A helical minibinder against the Slit2 CTCK domain

The binder covered a surface of β-strands and adjoining loops on the CTCK domain of human Slit homolog 2 protein. Glutamines, alanines and several charged side chains lined the strands, while the loops presented tyrosine, threonine and aspartate. The binder had 75 residues, folded into two helices joined by an arginine-rich loop. All structures and binding outcomes here were predicted by computation, and none was measured.

Target sequence: CRGERIRDYYQKQQGYAACQTTKKVSRLECRGGCAGGQCCGPLRSKRRKYSFECTDGSSFVDEVEKVVKCGCTRCV

Starting binder: VQIIQTLIAVLQAVAEIFKAKIEPLLQEFQRIVLKPRPRRRQRRRLRRLQKQLKPLQRIYQILQRSIAKLQAILA

Predicted structure:
Amino acid sequence: CRGERIRDYYQKQQGYAACQTTKKVSRLECRGGCAGGQCCGPLRSKRRKYSFECTDGSSFVDEVEKVVKCGCTRCV
Amino acid sequence: VQIIQTLIAVLQAVAEIFKAKIEPLLQEFQRIVLKPRPRRRQRRRLRRLQKQLKPLQRIYQILQRSIAKLQAILA
Repeated sequence: CRGERIRDYYQKQQGYAACQTTKKVSRLECRGGCAGGQCCGPLRSKRRKYSFECTDGSSFVDEVEKVVKCGCTRCV
Repeated sequence: VQIIQTLIAVLQAVAEIFKAKIEPLLQEFQRIVLKPRPRRRQRRRLRRLQKQLKPLQRIYQILQRSIAKLQAILA
């Protein structure tokens, strides 16, 4: 189980607008398997504010939850 | 009065054409963005959809503002 680094824009929909961050967001995608019935996933995340620009010309600031550490935990 | 009413109707018809182009692009954008772990190809498609949507939605908003101004003149 490991975190693969991703550096790419974060995209979301806000109402009738398609939005993305103005800067690339560096984060981890958790990949791999775990033994003993555990699940590979985020162990630690940070919430960081990013500016979003939308297709309707609006902008806003919102928090993006960035995974910073991956590992094995009990599955729910 | 009649000229303004005709302009409103024309602008509304053009706005509907743009809305018809916008709607399927937004639906595809929403479908992809809701996926929990989008792959690199899907993230590129989201960026392409956003580039296509931006000019369409900007024009649609201008049309709606123009319609609202003309309707206010009639009131």

Each mutant was made from the incumbent, the best design up to that point, and every replacement was in the binder.

1. Q30V/Q50S/Q57L scored below the starting design. In that design, binder Gln30 lay against target Gln13, Gln50 hydrogen-bonded to the backbone of target Ala18 and Glu53, and Gln57 bonded to target Thr55 and the Tyr16 backbone. Leucine cannot make such side-chain bonds and serine has less reach, but the mutant could not be placed reliably, so the cause stayed uncertain.

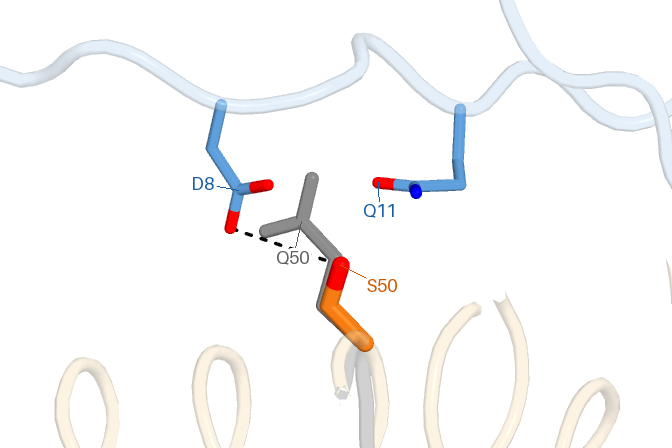
Q50S near target Asp8 and Gln11, with the old binder laid onto the new pose, the old side chain gray, the new one orange and target residues blue. Throughout, dashed lines are the polar contacts of just the one model drawn; the discussion ignores those that don't recur across predictions.

2. L26Y/Q61N left predicted affinity about the same, and the starting design stayed. Binder Leu26 had rested on target Tyr16 and Ala17, and Gln61 on target Asp56. The mutant's position was too uncertain to show what the larger ring or the shorter amide did.

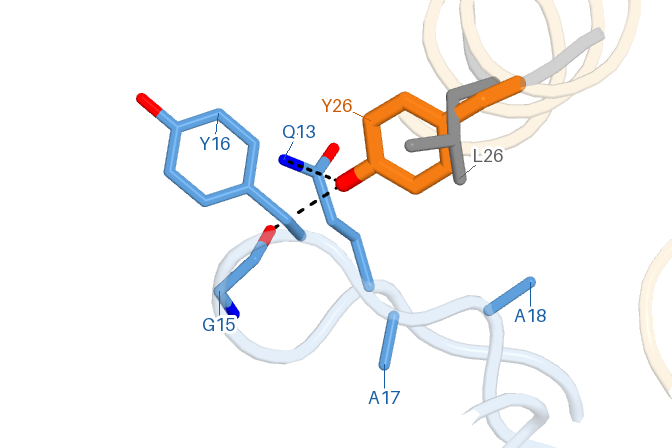
L26Y beside target Gln13, Tyr16, Ala17 and Ala18.

3. Q50I increased predicted affinity and became the incumbent. Isoleucine gave up the glutamine's hydrogen bonds to the target backbone but still sat against target Gln20 and Thr55. A compact nonpolar side chain may have covered this patch without the cost of stripping water from an amide. In the loop, binder Arg39 gained a salt bridge to target Glu29, while also approaching the like charge of target Arg31.

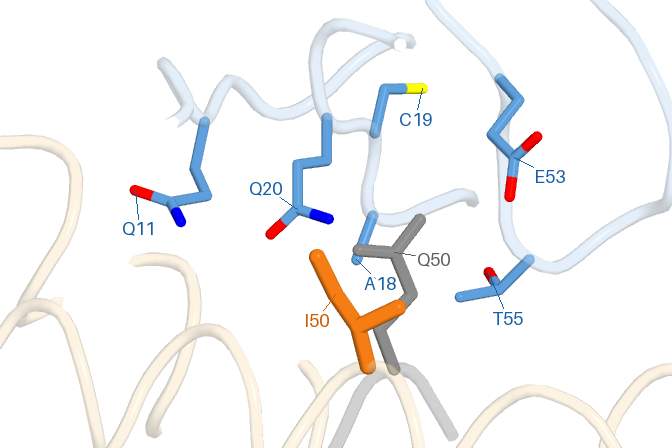
Q50I among target Ala18, Gln20, Glu53 and Thr55.

4. L46I was predicted to bind more weakly and was dropped. Both isomers touched target Gln11, but binder Val33 lost its contact with that residue, and the bridge from binder Arg39 to target Glu29 disappeared. Branching closer to the backbone may have altered how the helices sat on the strand.

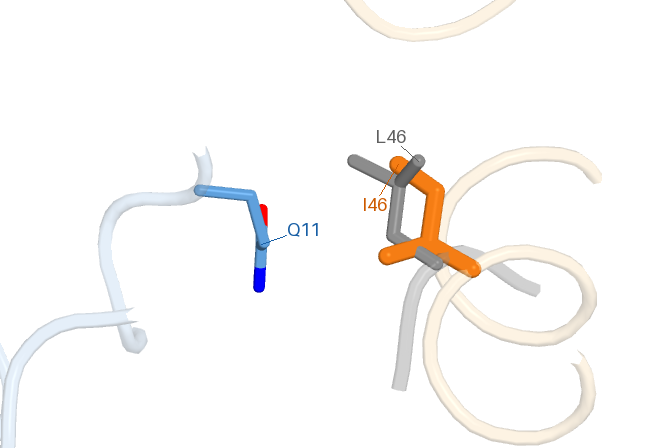
L46I next to target Gln11.

5. With Q30E/R39S/I50S, predicted affinity decreased. The mutant lacked both the arginine that paired with target Glu29 and the isoleucine that covered target Gln20 and Thr55. Serine was plausibly too small for either role, although no dependable model of the complex emerged to support this.

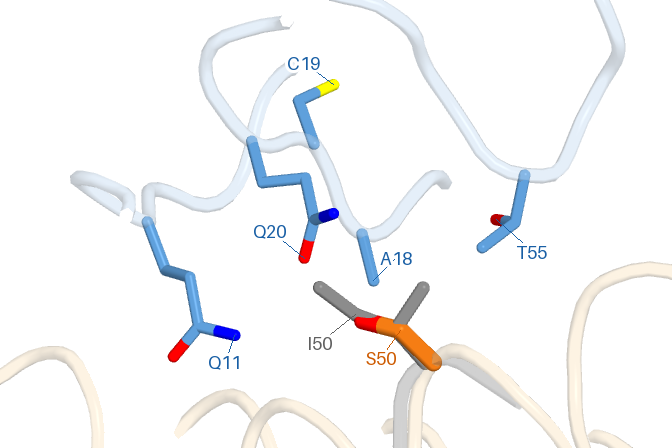
I50S with target Gln11, Ala18, Gln20 and Thr55.

6. V33L/P38K/R43I scored above the incumbent, and all three replacements were carried forward. Leu33 extended the valine's contact with target Gln11 and Lys12 to Gln13, and the backbone of Lys38 hydrogen-bonded to target Glu29. Ile43 lay on target Ile6 and Asp8, giving up salt bridges to Asp8 and Glu29 but removing a positive charge near target Arg27. Binder Arg39 lost its bridge, while Arg40 gained one to target Glu4 and a hydrogen bond to the target's Arg5 backbone. Better packing, less repulsion or a freer loop could each have contributed.

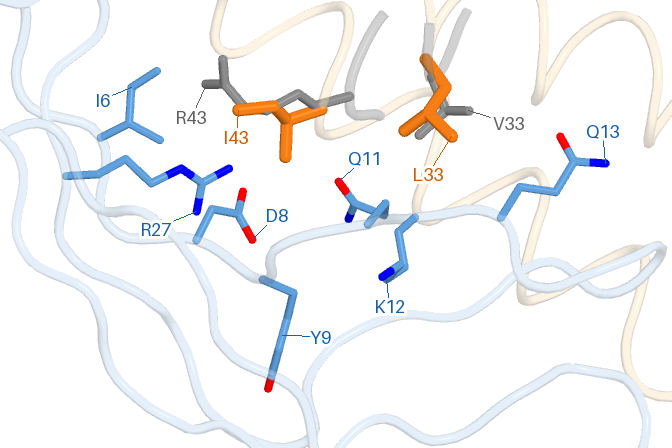
R43I and V33L with target Ile6, Asp8, Gln11, Lys12, Gln13 and Arg27.

7. Q30E scored level with the incumbent and was not kept. The glutamate settled against target Gln13, which the glutamine had only grazed, and binder Leu26 picked up target Ala17. The added contact brought no evident benefit.

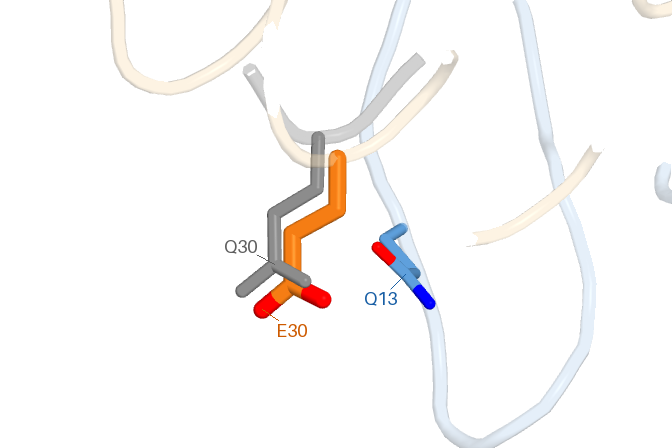
Q30E beside target Gln13.

8. E23D/Q30E was predicted to bind more tightly and took over as incumbent. In the first helix, Glu23 had made no lasting target contact, whereas the shorter Asp23 touched target Tyr16 and hydrogen-bonded to it. Binder Tyr60 also met that tyrosine, and Leu26 met target Ala17, while Glu30 only brushed target Gln13. Since Q30E alone had been neutral, E23D was the likely source of the gain, perhaps because it held a carboxylate at a suitable distance from the tyrosine.

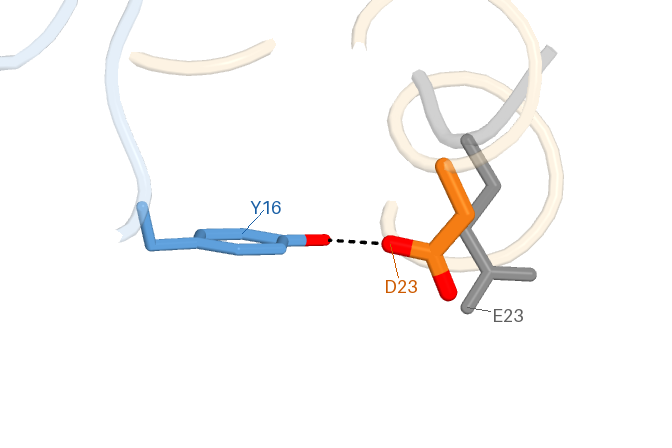
E23D beside target Tyr16.

9. V10F made no appreciable difference to predicted affinity and was set aside. Neither side chain at this first-helix position engaged the target. Binder Asp23 stopped packing against target Tyr16 but kept its hydrogen bond, which suggested that the packing was dispensable.

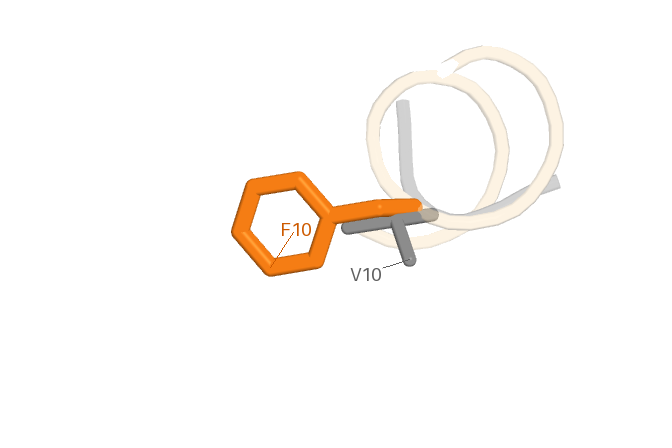
V10F, with no target residue close enough to draw.

10. A9Q/K38P/R40K was expected to hurt binding, and the incumbent stood. Position 9 stayed off the interface, and Pro38, like the lysine, only skimmed the target. Lys40 kept the salt bridge to target Glu4 but not the bond to the Arg5 backbone, and binder Arg37 lost its bond to the backbone of target Cys40. A stiffer loop or the loss of arginine's branched hydrogen-bonding group might have been responsible, but their effects were not separated.

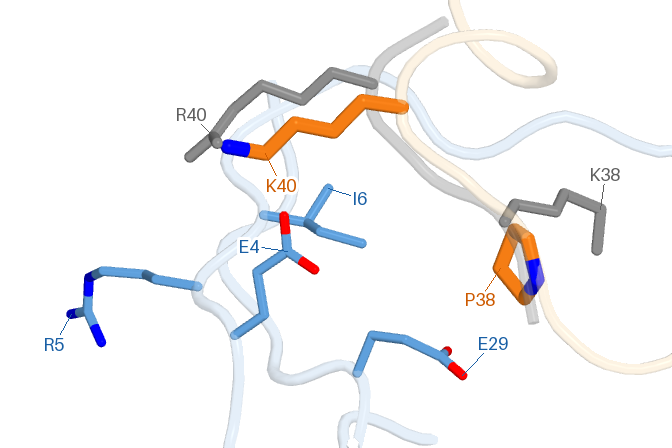
R40K and K38P with target Glu4, Arg5, Ile6 and Glu29.

11. Predicted affinity held steady with S66A, which was not adopted. Neither residue made a stable target contact from this part of the second helix. Binder Gln61 came away from target Asp56 at no apparent cost.

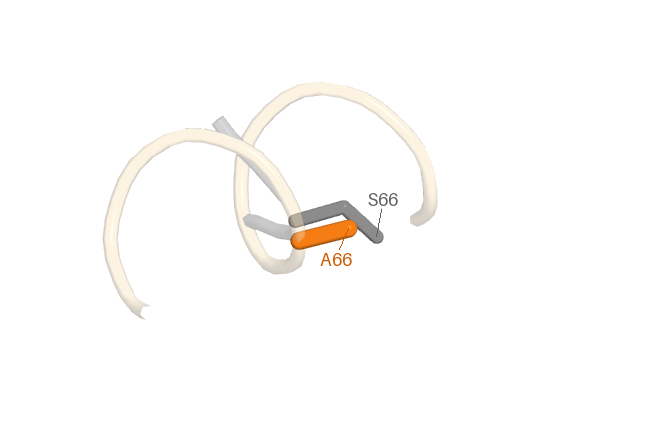
S66A, with no target residue within drawing range.

12. R58K scored about even with the incumbent, which stayed. Both side chains merely grazed target Thr55. Binder Arg37 exchanged its bond to the target's Cys40 backbone for a salt bridge to Glu29, close to target Arg31, and binder Arg40 released the target's Arg5 backbone. The same backbone bonds had vanished in mutant 10, so their loss was a doubtful explanation for that earlier result.

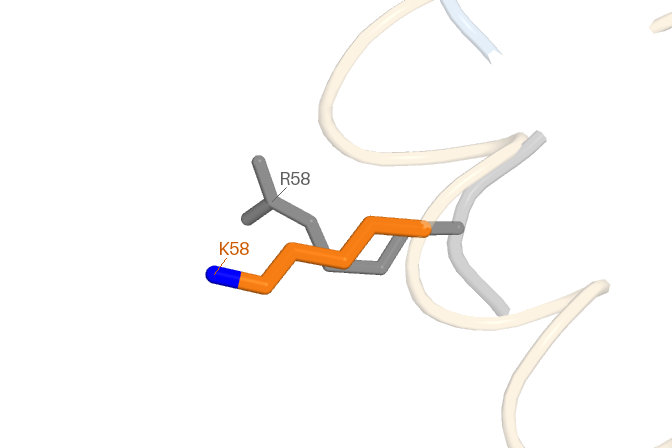
R58K, with no target residue near enough to show.

13. D23F/L26T decreased predicted affinity. Phe23 found no steady contact in place of the aspartate's bond to target Tyr16, and Thr26 scarcely reached the ring on which leucine had rested. Binder Ile22 and Gln57 also lost their contacts with that tyrosine, and binder Phe29 left target Gln13. A general loosening around the tyrosine loop seemed the likely cause.

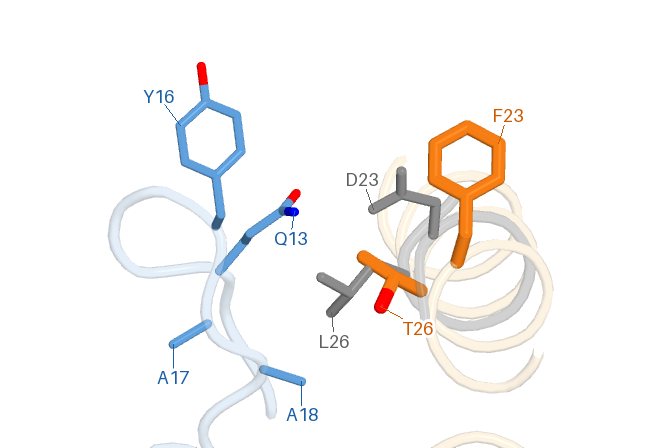
L26T and D23F with target Gln13, Tyr16, Ala17 and Ala18.

14. R47M was expected neither to help nor to hurt, and was not retained. Methionine preserved the contact with target Tyr9 but could not form the salt bridge to target Asp8. The bridge from binder Arg40 to target Glu4 went as well. These charge pairs appeared to add little, as is common where water competes for them.

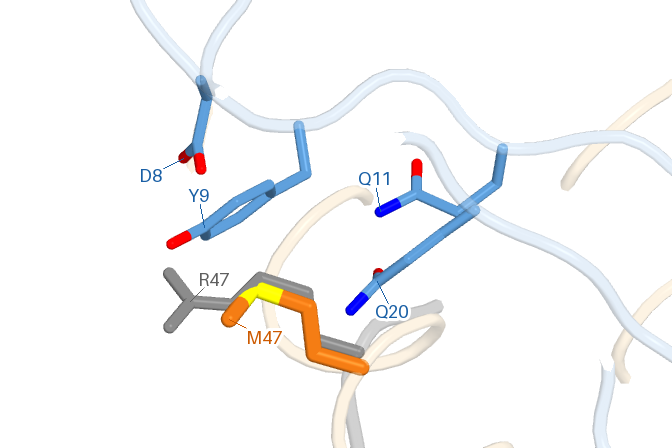
R47M near target Asp8, Tyr9, Gln11 and Gln20.

15. D23E/L33V/I50E scored far below the incumbent. It reversed earlier replacements facing target Tyr16 and the Gln11 to Gln13 stretch, and put a charge where isoleucine had covered target Gln20 and Thr55. A carboxylate there could be costly to bury and might repel target Glu53, but no trustworthy placement was available to check this.

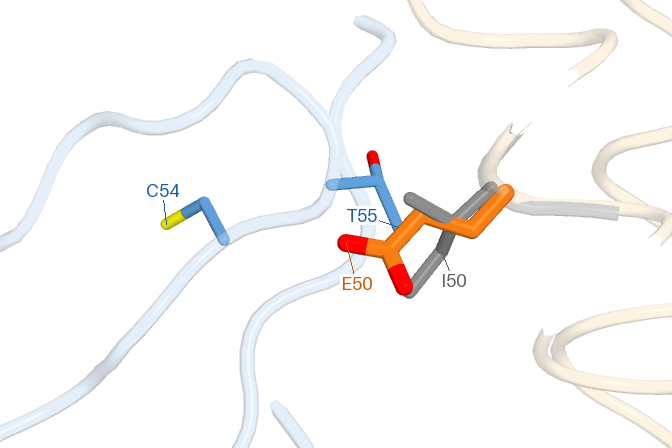
I50E near target Cys54 and Thr55, with the old binder laid onto the new pose.

16. Q5R/L63I was predicted to bind about as tightly as the incumbent and was passed over. Neither position held a target contact before or after. Binder Arg47 gained some packing against target Asp8, and Asp23 again lost its packing against target Tyr16, with no net effect.

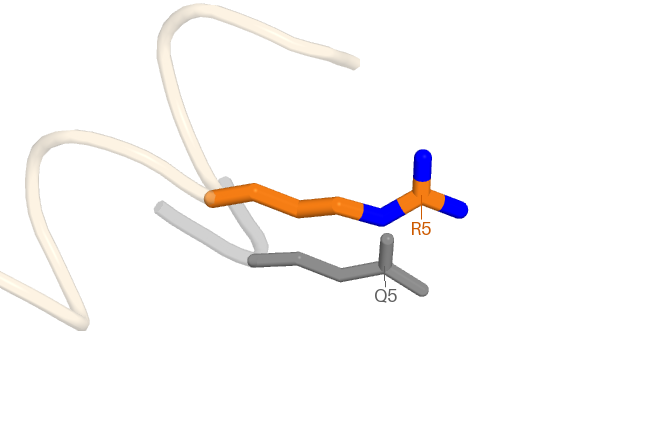
Q5R, with no target residue close enough to appear.

17. Predicted affinity decreased sharply with L33I/R40K/Q57I. Ile33 retained target Lys12 but lost Gln11 and Gln13, and Lys40 made no steady contact. Ile57 lay against target Thr55 and Asp56 but could not reproduce the glutamine's hydrogen bonds to Thr55 and the Tyr16 backbone. Binder Phe29 also withdrew from target Lys12 and Gln13. With losses on both helices, no single replacement could be blamed.

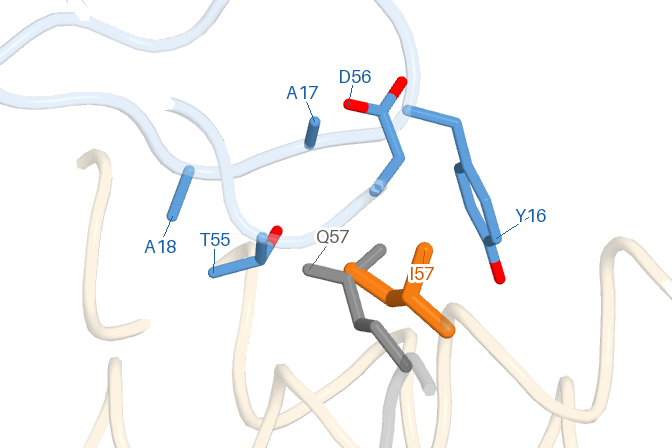
Q57I among target Tyr16, Ala17, Thr55 and Asp56.

18. E30D/L33V/Q57D was predicted to bind much more weakly. Each replacement shortened a side chain, including those that had spanned target Gln11 to Gln13 and linked target Tyr16 with Thr55. Aspartate at binder position 57 lacked the amide's hydrogen-bond donor and might have been repelled by target Asp56. This remained conjecture, because the complex could not be modelled with confidence.

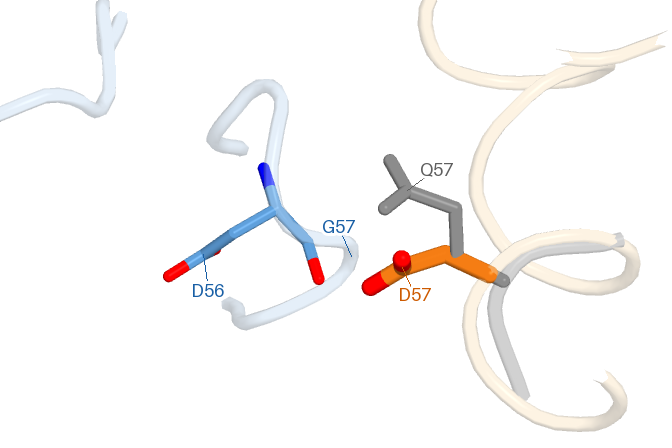
Q57D near target Asp56 and Gly57, with the old binder laid onto the new pose.

19. V10Y/I50Y/Q57V scored below the incumbent. Tyr10 stayed clear of the target, while Tyr50 spread over target Ala18 to Gln20 and Glu53 to Thr55 and bonded to the Glu53 backbone. Val57 still touched target Thr55 but lost the glutamine's hydrogen bonds, and binder Ile22 and Asp23 both let go of target Tyr16. The broader contact at position 50 apparently did not make up for the losses around that loop.

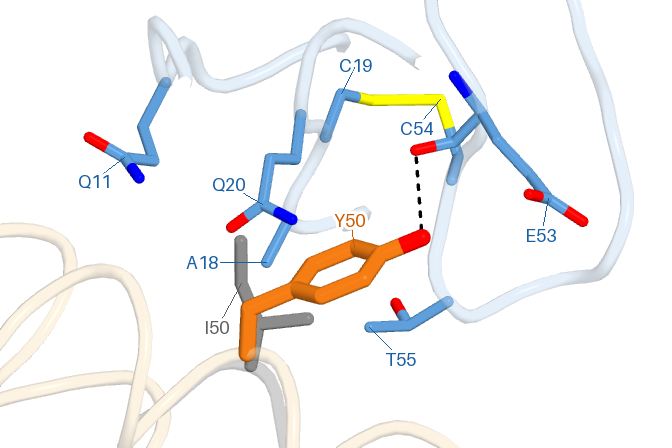
I50Y among target Ala18, Cys19, Gln20, Glu53, Cys54 and Thr55.

The best design overall was mutant 8, which carried E23D/Q30E/V33L/P38K/R43I/Q50I relative to the start. It scored far above the starting design, and its interface was predicted with moderate confidence.

Final binder: VQIIQTLIAVLQAVAEIFKAKIDPLLQEFERILLKPRKRRRQIRRLRRLIKQLKPLQRIYQILQRSIAKLQAILA

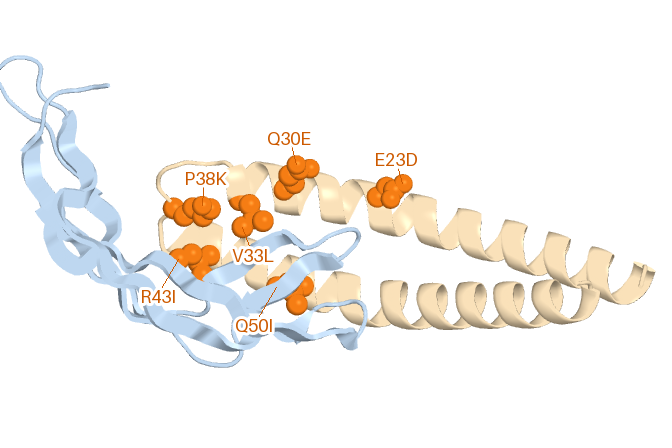
The whole final complex, with the target pale blue, the binder pale orange and side chains that differ from the start as orange spheres.

The predictions favored a binder that surrounded target Tyr16. Binder Ile22, Leu26 and Tyr60 supplied packing, a short carboxylate at position 23 supplied a hydrogen bond, and Gln57 linked the tyrosine's backbone to target Thr55. Every mutant that replaced Gln57 scored below its incumbent, although each also carried other replacements.

Along the strands, the predictions favored nonpolar side chains of particular shapes: Phe29 and Leu33 over target Gln11 to Gln13, leucine rather than isoleucine at position 46 against target Gln11, and isoleucine at position 50 over target Gln20 and Thr55. Single replacements supported the choices at 46 and 50, whereas Leu33, Lys38 and Ile43 earned their places only as a group. The salt bridges from binder Arg40 and Arg47 looked dispensable, and replacements confined to positions off the interface changed little.

The changes to avoid, judged mostly from combined mutants, were β-branched residues at binder positions 26, 33 and 46, serine or an acid at 50, and loss of the hydrogen-bonding side chains at 23 and 57.